# Fitting an antibody to the helices of a DUF465 protein

The surface this antibody covers is helical, a mix of oily leucines, polar glutamines and charged arginines and glutamates. It belongs to the target, a DUF465 domain-containing protein from Pseudomonadota.

Target sequence: MSLEKQSELRQQLLLLQDEHRAIECTIDEEQLNPLPDQLLMQRHKRRKLQIKEQIVNIENKLLPDIIA

Starting antibody Fv, heavy-chain and light-chain variable domains: VH: QVQLVQSGAEVKKPGASVKVSCKASGYTFTTYTMHWVRQAPGQGLEWMGETFPEDGDTTYNEKFKGKATMTRDTSTSTAYMELSSLRSEDTAVYYCTILINVVTSEWYWGQGTLVTVSS VL: DIVMTQTPLSLSVTPGQPASISCRSSQSLLTSNGFNSLEWYLQKPGQSPKLLIYKASNRASGVPDRFSGSGSGTGFTLKISRVEAEDVGVYYCFQELQVPPTFGGGTKLEIK

Numbering runs sequentially along each chain. All structures and effects on binding described here come from a prediction model, not from the bench. Each round edits the working design, the best one so far.

## The binding loops of both chains

Q: Round 1 makes heavy-chain T to R at position 28 and F to Q at 52, plus light-chain P to Y at 101. How does it compare with the start?

A: It ranks worse. The model cannot place either antibody reliably on the target, so contacts offer no explanation.

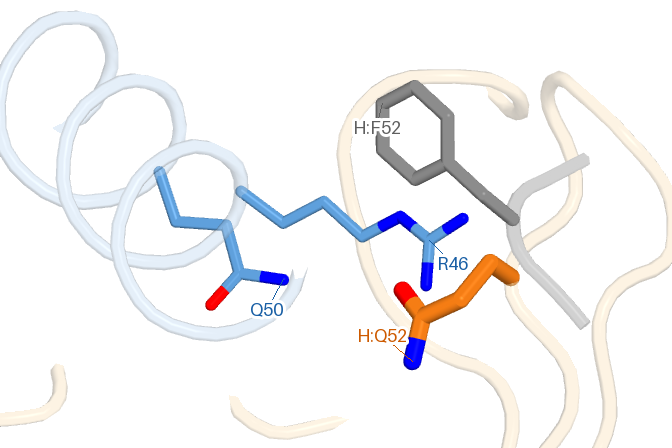
Heavy-chain F to Q at position 52, with the old side chain gray, the new one orange, and target R46 and Q50 blue. In every panel, a dashed line is a polar contact in that particular model; the text follows the consensus of the predictions, so the two can differ.

Q: What about round 2, with heavy-chain F to K at position 52 and T to V at 59, plus light-chain N to Y at 33?

A: Predicted affinity is lower. One edit trades an aromatic ring for a charge, but the placement is too uncertain to say whether that matters.

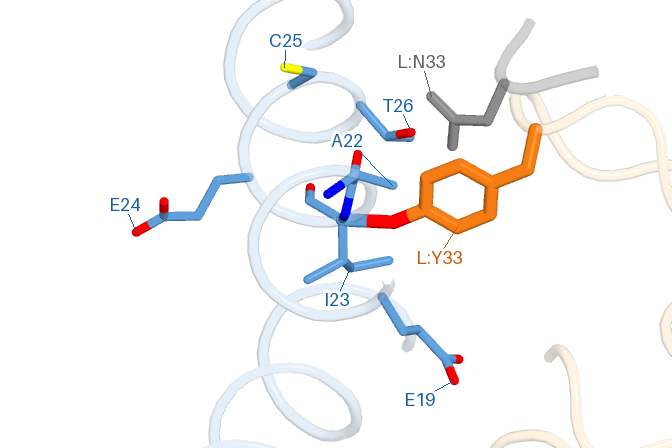
Light-chain N to Y at position 33, with target E19 and A22 through T26.

Q: Round 3 trims side chains: heavy-chain T to S at position 31 and E to G at 106. What follows?

A: A poorer predicted binder, again without a dependable pose to interpret.

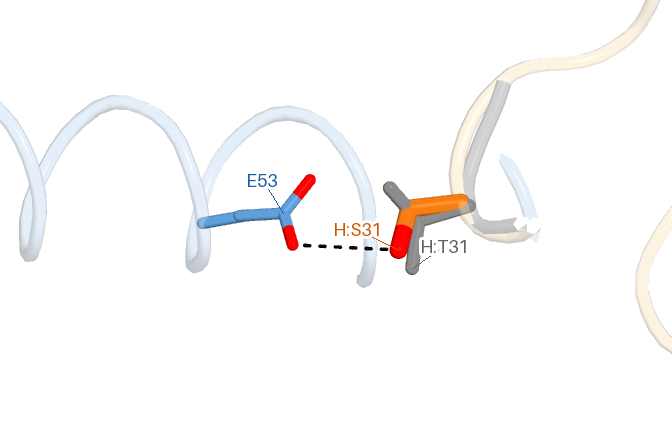
Heavy-chain T to S at position 31, with target E53.

Q: How does round 4 fare, pairing heavy-chain V to A at position 102 with light-chain P to K at 101?

A: The pair is predicted to be damaging. Where either residue meets the target is unresolved.

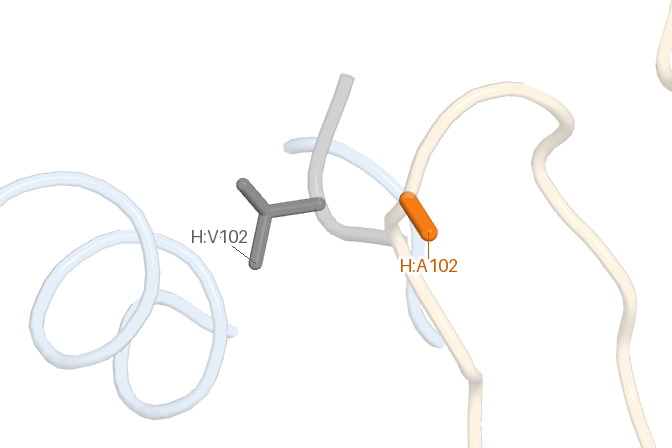
Heavy-chain V to A at position 102, with the old binder overlaid on the new pose and no target residue near enough to draw.

Q: Round 5 tries heavy-chain F to I at position 52 and L to F at 99. Better or worse?

A: It ranks worse. One loop loses a ring and another gains one, and the docking stays uncertain.

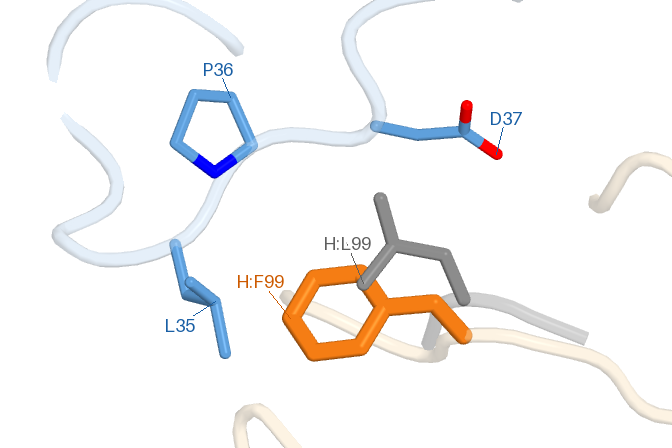
Heavy-chain L to F at position 99, with target L35, P36 and D37, the old binder overlaid on the new pose.

Q: What do light-chain K to R at position 55 and E to L at 96 do in round 6?

A: The design is expected to be a weaker binder, with no trustworthy contacts to show why.

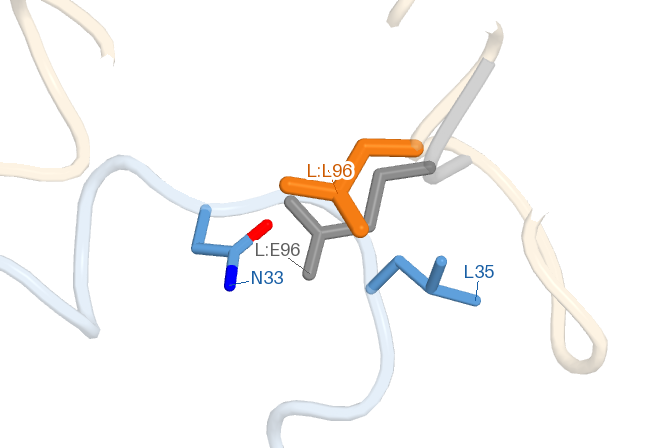
Light-chain E to L at position 96, with target N33 and L35, the old binder overlaid on the new pose.

Q: And round 7, with heavy-chain T to H at position 28 and light-chain E to S at 96?

A: Predicted affinity is lower, and the antibody's position remains unclear.

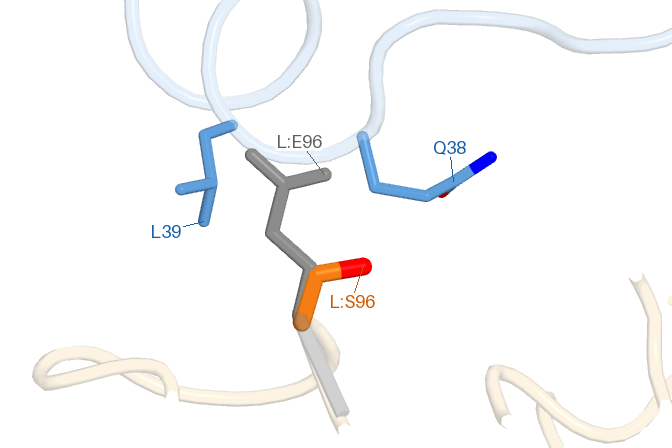
Light-chain E to S at position 96, with target Q38 and L39, the old binder overlaid on the new pose.

Q: Round 8 combines heavy-chain T to S at position 31 with light-chain K to A at 55 and L to F at 97. Where does it land?

A: It ranks worse, still lacking a reliable pose. The starting antibody remains the working design.

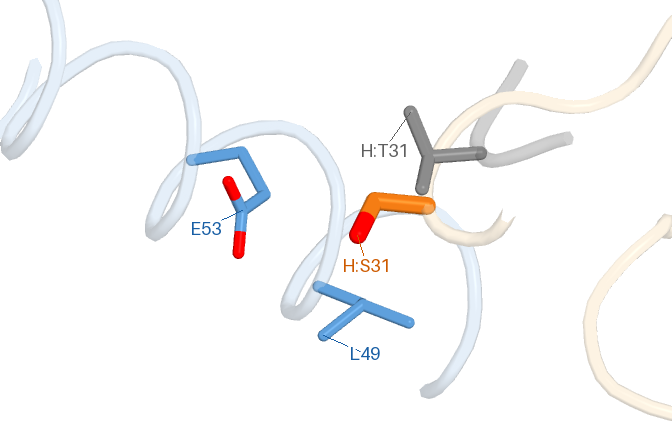
Heavy-chain T to S at position 31, with target L49 and E53.

Q: What comes of round 9, heavy-chain T to E at position 33 and light-chain S to V at 32?

A: This is a better predicted binder, and both edits enter the working design. There is now a pose worth reading. Heavy-chain E33, in CDR-H1, hydrogen bonds to target Q50, while light-chain V32, in CDR-L1, rests against target E29. Glutamate reaches farther than threonine and can accept a hydrogen bond from glutamine, and valine offers more packing surface than serine. Either edit could account for the gain.

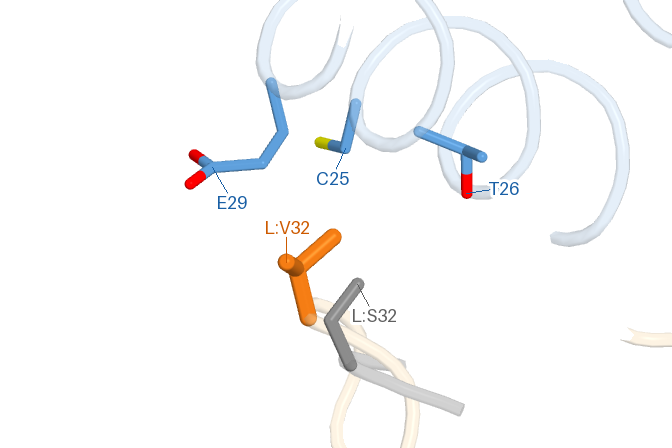
Light-chain S to V at position 32, with target C25, T26 and E29.

## Around target R43 and R46

Q: Round 10 edits CDR-L3, with light-chain L to M at position 97 and V to M at 99. What is the effect?

A: The edits are predicted to be tolerated, ranking about level, and are not kept. Position 97 grazes target L40 either way. Position 99 stays against target R43 but loses L39, suggesting that this edge of the interface has some slack.

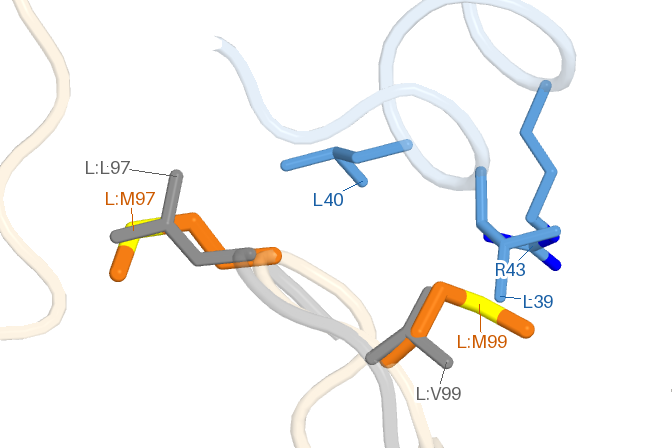
Light-chain V to M at position 99 and L to M at 97, with target L39, L40 and R43.

Q: How about round 11, heavy-chain T to K at position 31 and D to N at 57?

A: A weaker binder is expected, and the pose becomes unreliable. In the working design, heavy-chain T31 makes a backbone hydrogen bond to target Q50, and heavy-chain D57, in CDR-H2, forms a salt bridge with target R46. Removing an acid and adding a base plausibly suits this arginine-rich helix poorly, though the effects cannot be separated.

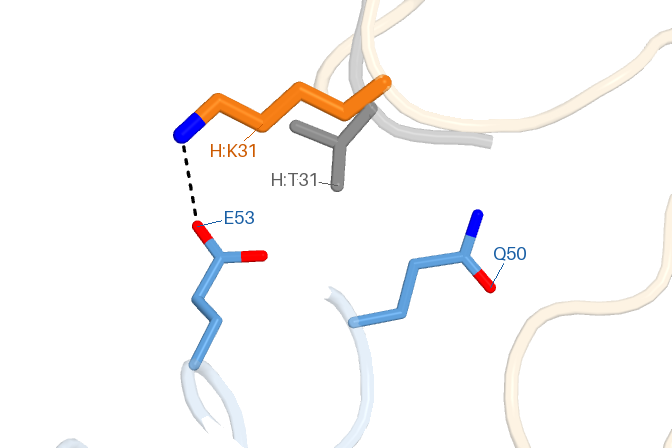
Heavy-chain T to K at position 31, with target Q50 and E53.

Q: Round 12 makes heavy-chain F to W at position 52 and T to K at 59, both in CDR-H2. What happens?

A: Predicted affinity is higher, and both edits carry forward. Heavy-chain F52 lay against target R46, and the broader tryptophan reaches target L49 as well. Heavy-chain K59 keeps threonine's contact with target L39 and adds a hydrogen bond to target Q42. Together these gains seem to outweigh the costs: the lysine's positive charge sits near target R46, and light-chain V99 loses touch with target L39.

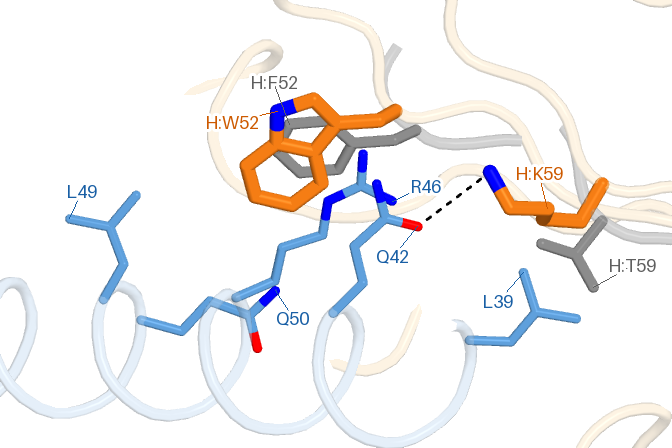
Heavy-chain F to W at position 52 and T to K at 59, with target L39, Q42, R46, L49 and Q50.

## CDR-L1 and the base of the heavy-chain loops

Q: What do light-chain V to I at position 32 and N to D at 33 bring in round 13?

A: The design ranks worse and is dropped. Light-chain N33 sat against target A22, hydrogen bonding to its backbone and to target T26. Aspartate loses those contacts and lies near the similarly negative target E19. Position 32 changes little, brushing only target T26 instead of C25 and T26. The likelier cause is exchanging asparagine's hydrogen bond donor for a repelled charge, though that edit is not tested alone.

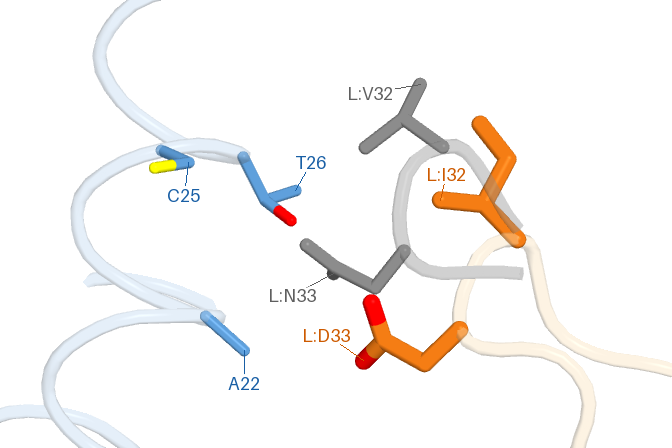
Light-chain N to D at position 33 and V to I at 32, with target A22, C25 and T26.

Q: Round 14 joins heavy-chain H to S at position 35 and L to F at 99 with light-chain V to I at 32. How does it rank?

A: Far worse, so the working design stands. Beforehand, heavy-chain H35 skimmed target R43, heavy-chain L99 pressed against target R47, and light-chain V32 lightly met target C25 and T26. Afterward the model finds no convincing placement. Changing side-chain sizes at the base of CDR-H1 and CDR-H3 may unsettle those loops, but no contacts confirm it.

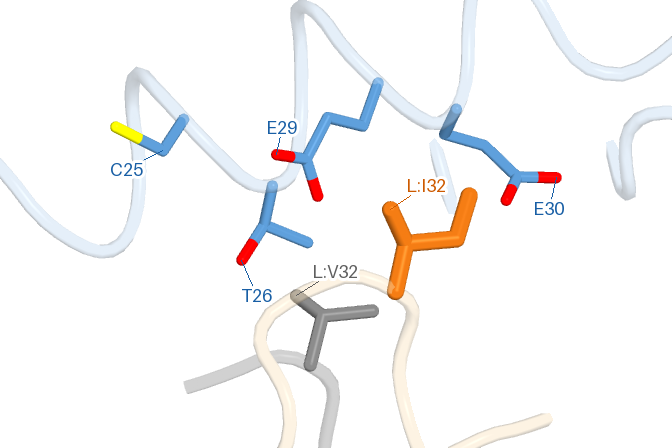
Light-chain V to I at position 32, with target C25, T26, E29 and E30.

## CDR-H3 and its neighbors

Q: Round 15 makes heavy-chain T to I at position 31, V to L at 102 and V to I at 103. What is the verdict?

A: The set is predicted to be advantageous and joins the working design. Heavy-chain I31 retains the backbone hydrogen bond to target Q50, while its packing shifts from target L49 and Q50 to L49 and E53. In CDR-H3, L102 keeps valine's contacts with target R47, I51 and Q54 and adds Q50. Heavy-chain I103 stays on target L15 and L16, trading E19 for Q12. Slightly larger nonpolar side chains probably fill the space along the helices better, but no single edit can claim the credit.

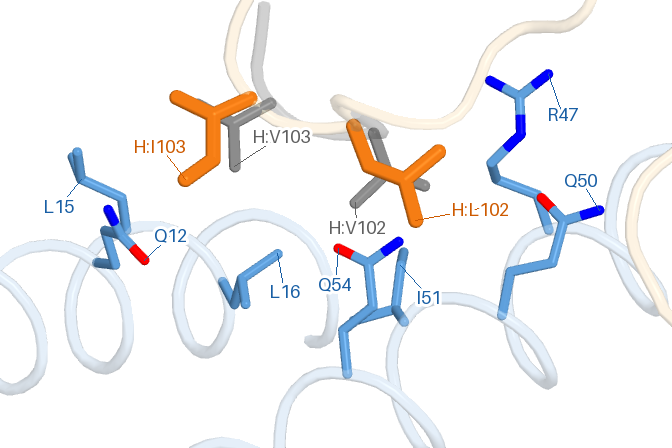
Heavy-chain V to L at position 102 and V to I at 103, with target Q12, L15, L16, R47, Q50, I51 and Q54.

Q: Round 16 swaps isomers: heavy-chain I to L at position 100 and light-chain L to I at 97. What results?

A: Predicted affinity is essentially unchanged, and neither edit is kept. Heavy-chain position 100 hydrogen bonds to target Q54 through its backbone, which either residue can do. Light-chain position 97 remains marginal, now grazing target R43 as well as L40.

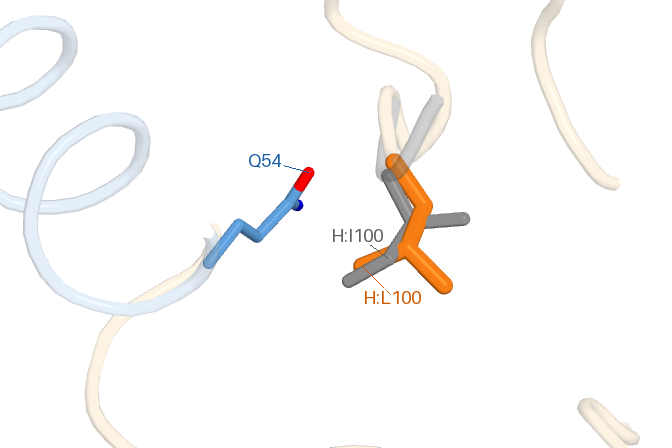
Heavy-chain I to L at position 100, with target Q54.

## The whole interface

The best design comes from round 15 and ranks far better than the start, although the model is only moderately sure of its interface. It carries new heavy-chain residues I31, E33, W52, K59, L102 and I103, plus light-chain V32.

Its sequence: VH: QVQLVQSGAEVKKPGASVKVSCKASGYTFTIYEMHWVRQAPGQGLEWMGETWPEDGDTKYNEKFKGKATMTRDTSTSTAYMELSSLRSEDTAVYYCTILINLITSEWYWGQGTLVTVSS VL: DIVMTQTPLSLSVTPGQPASISCRSSQSLLTVNGFNSLEWYLQKPGQSPKLLIYKASNRASGVPDRFSGSGSGTGFTLKISRVEAEDVGVYYCFQELQVPPTFGGGTKLEIK

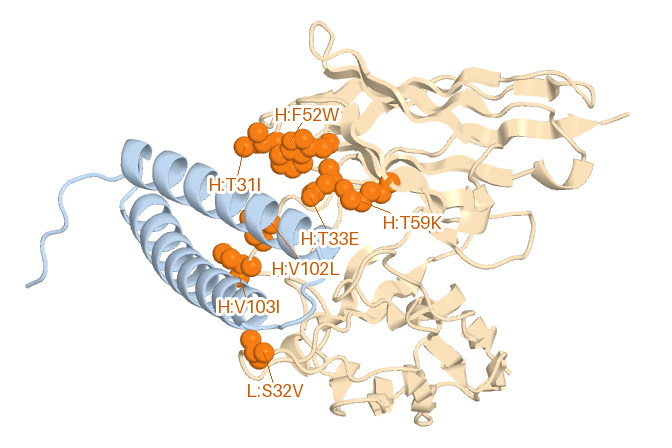
The whole complex, with the target pale blue, the binder pale orange, and side chains that differ from the start as orange spheres.

The predictions favor acids facing the target's arginines, with heavy-chain E50 pairing with target R43 and heavy-chain D57 with target R46. Conversely, light-chain K55 offers a positive charge to target E19. Polar side chains supply the hydrogen bonds: heavy-chain E33 to target Q50, heavy-chain K59 to target Q42, heavy-chain T28 and Y32 to target E53, and light-chain N33 to target A22 and T26. Heavy-chain Y32 and E50 are never edited, so their roles rest on the modelled structure alone.

For packing, the predictions favor a broad aromatic at heavy-chain 52 over target R46 and L49, and sizeable aliphatic side chains at heavy-chain 31, 102 and 103, against target L49, I51 and the L15–L16 patch respectively. Light-chain 32 takes a small nonpolar residue, while heavy-chain 100 and light-chain 97 and 99 appear to tolerate similar nonpolar swaps.

They disfavor an acid at light-chain 33, losing the acid at heavy-chain 57 while adding lysine at 31, and shrinking heavy-chain 35 while enlarging 99. Because every round bundles edits, these preferences are firmer for the combinations than for any one residue.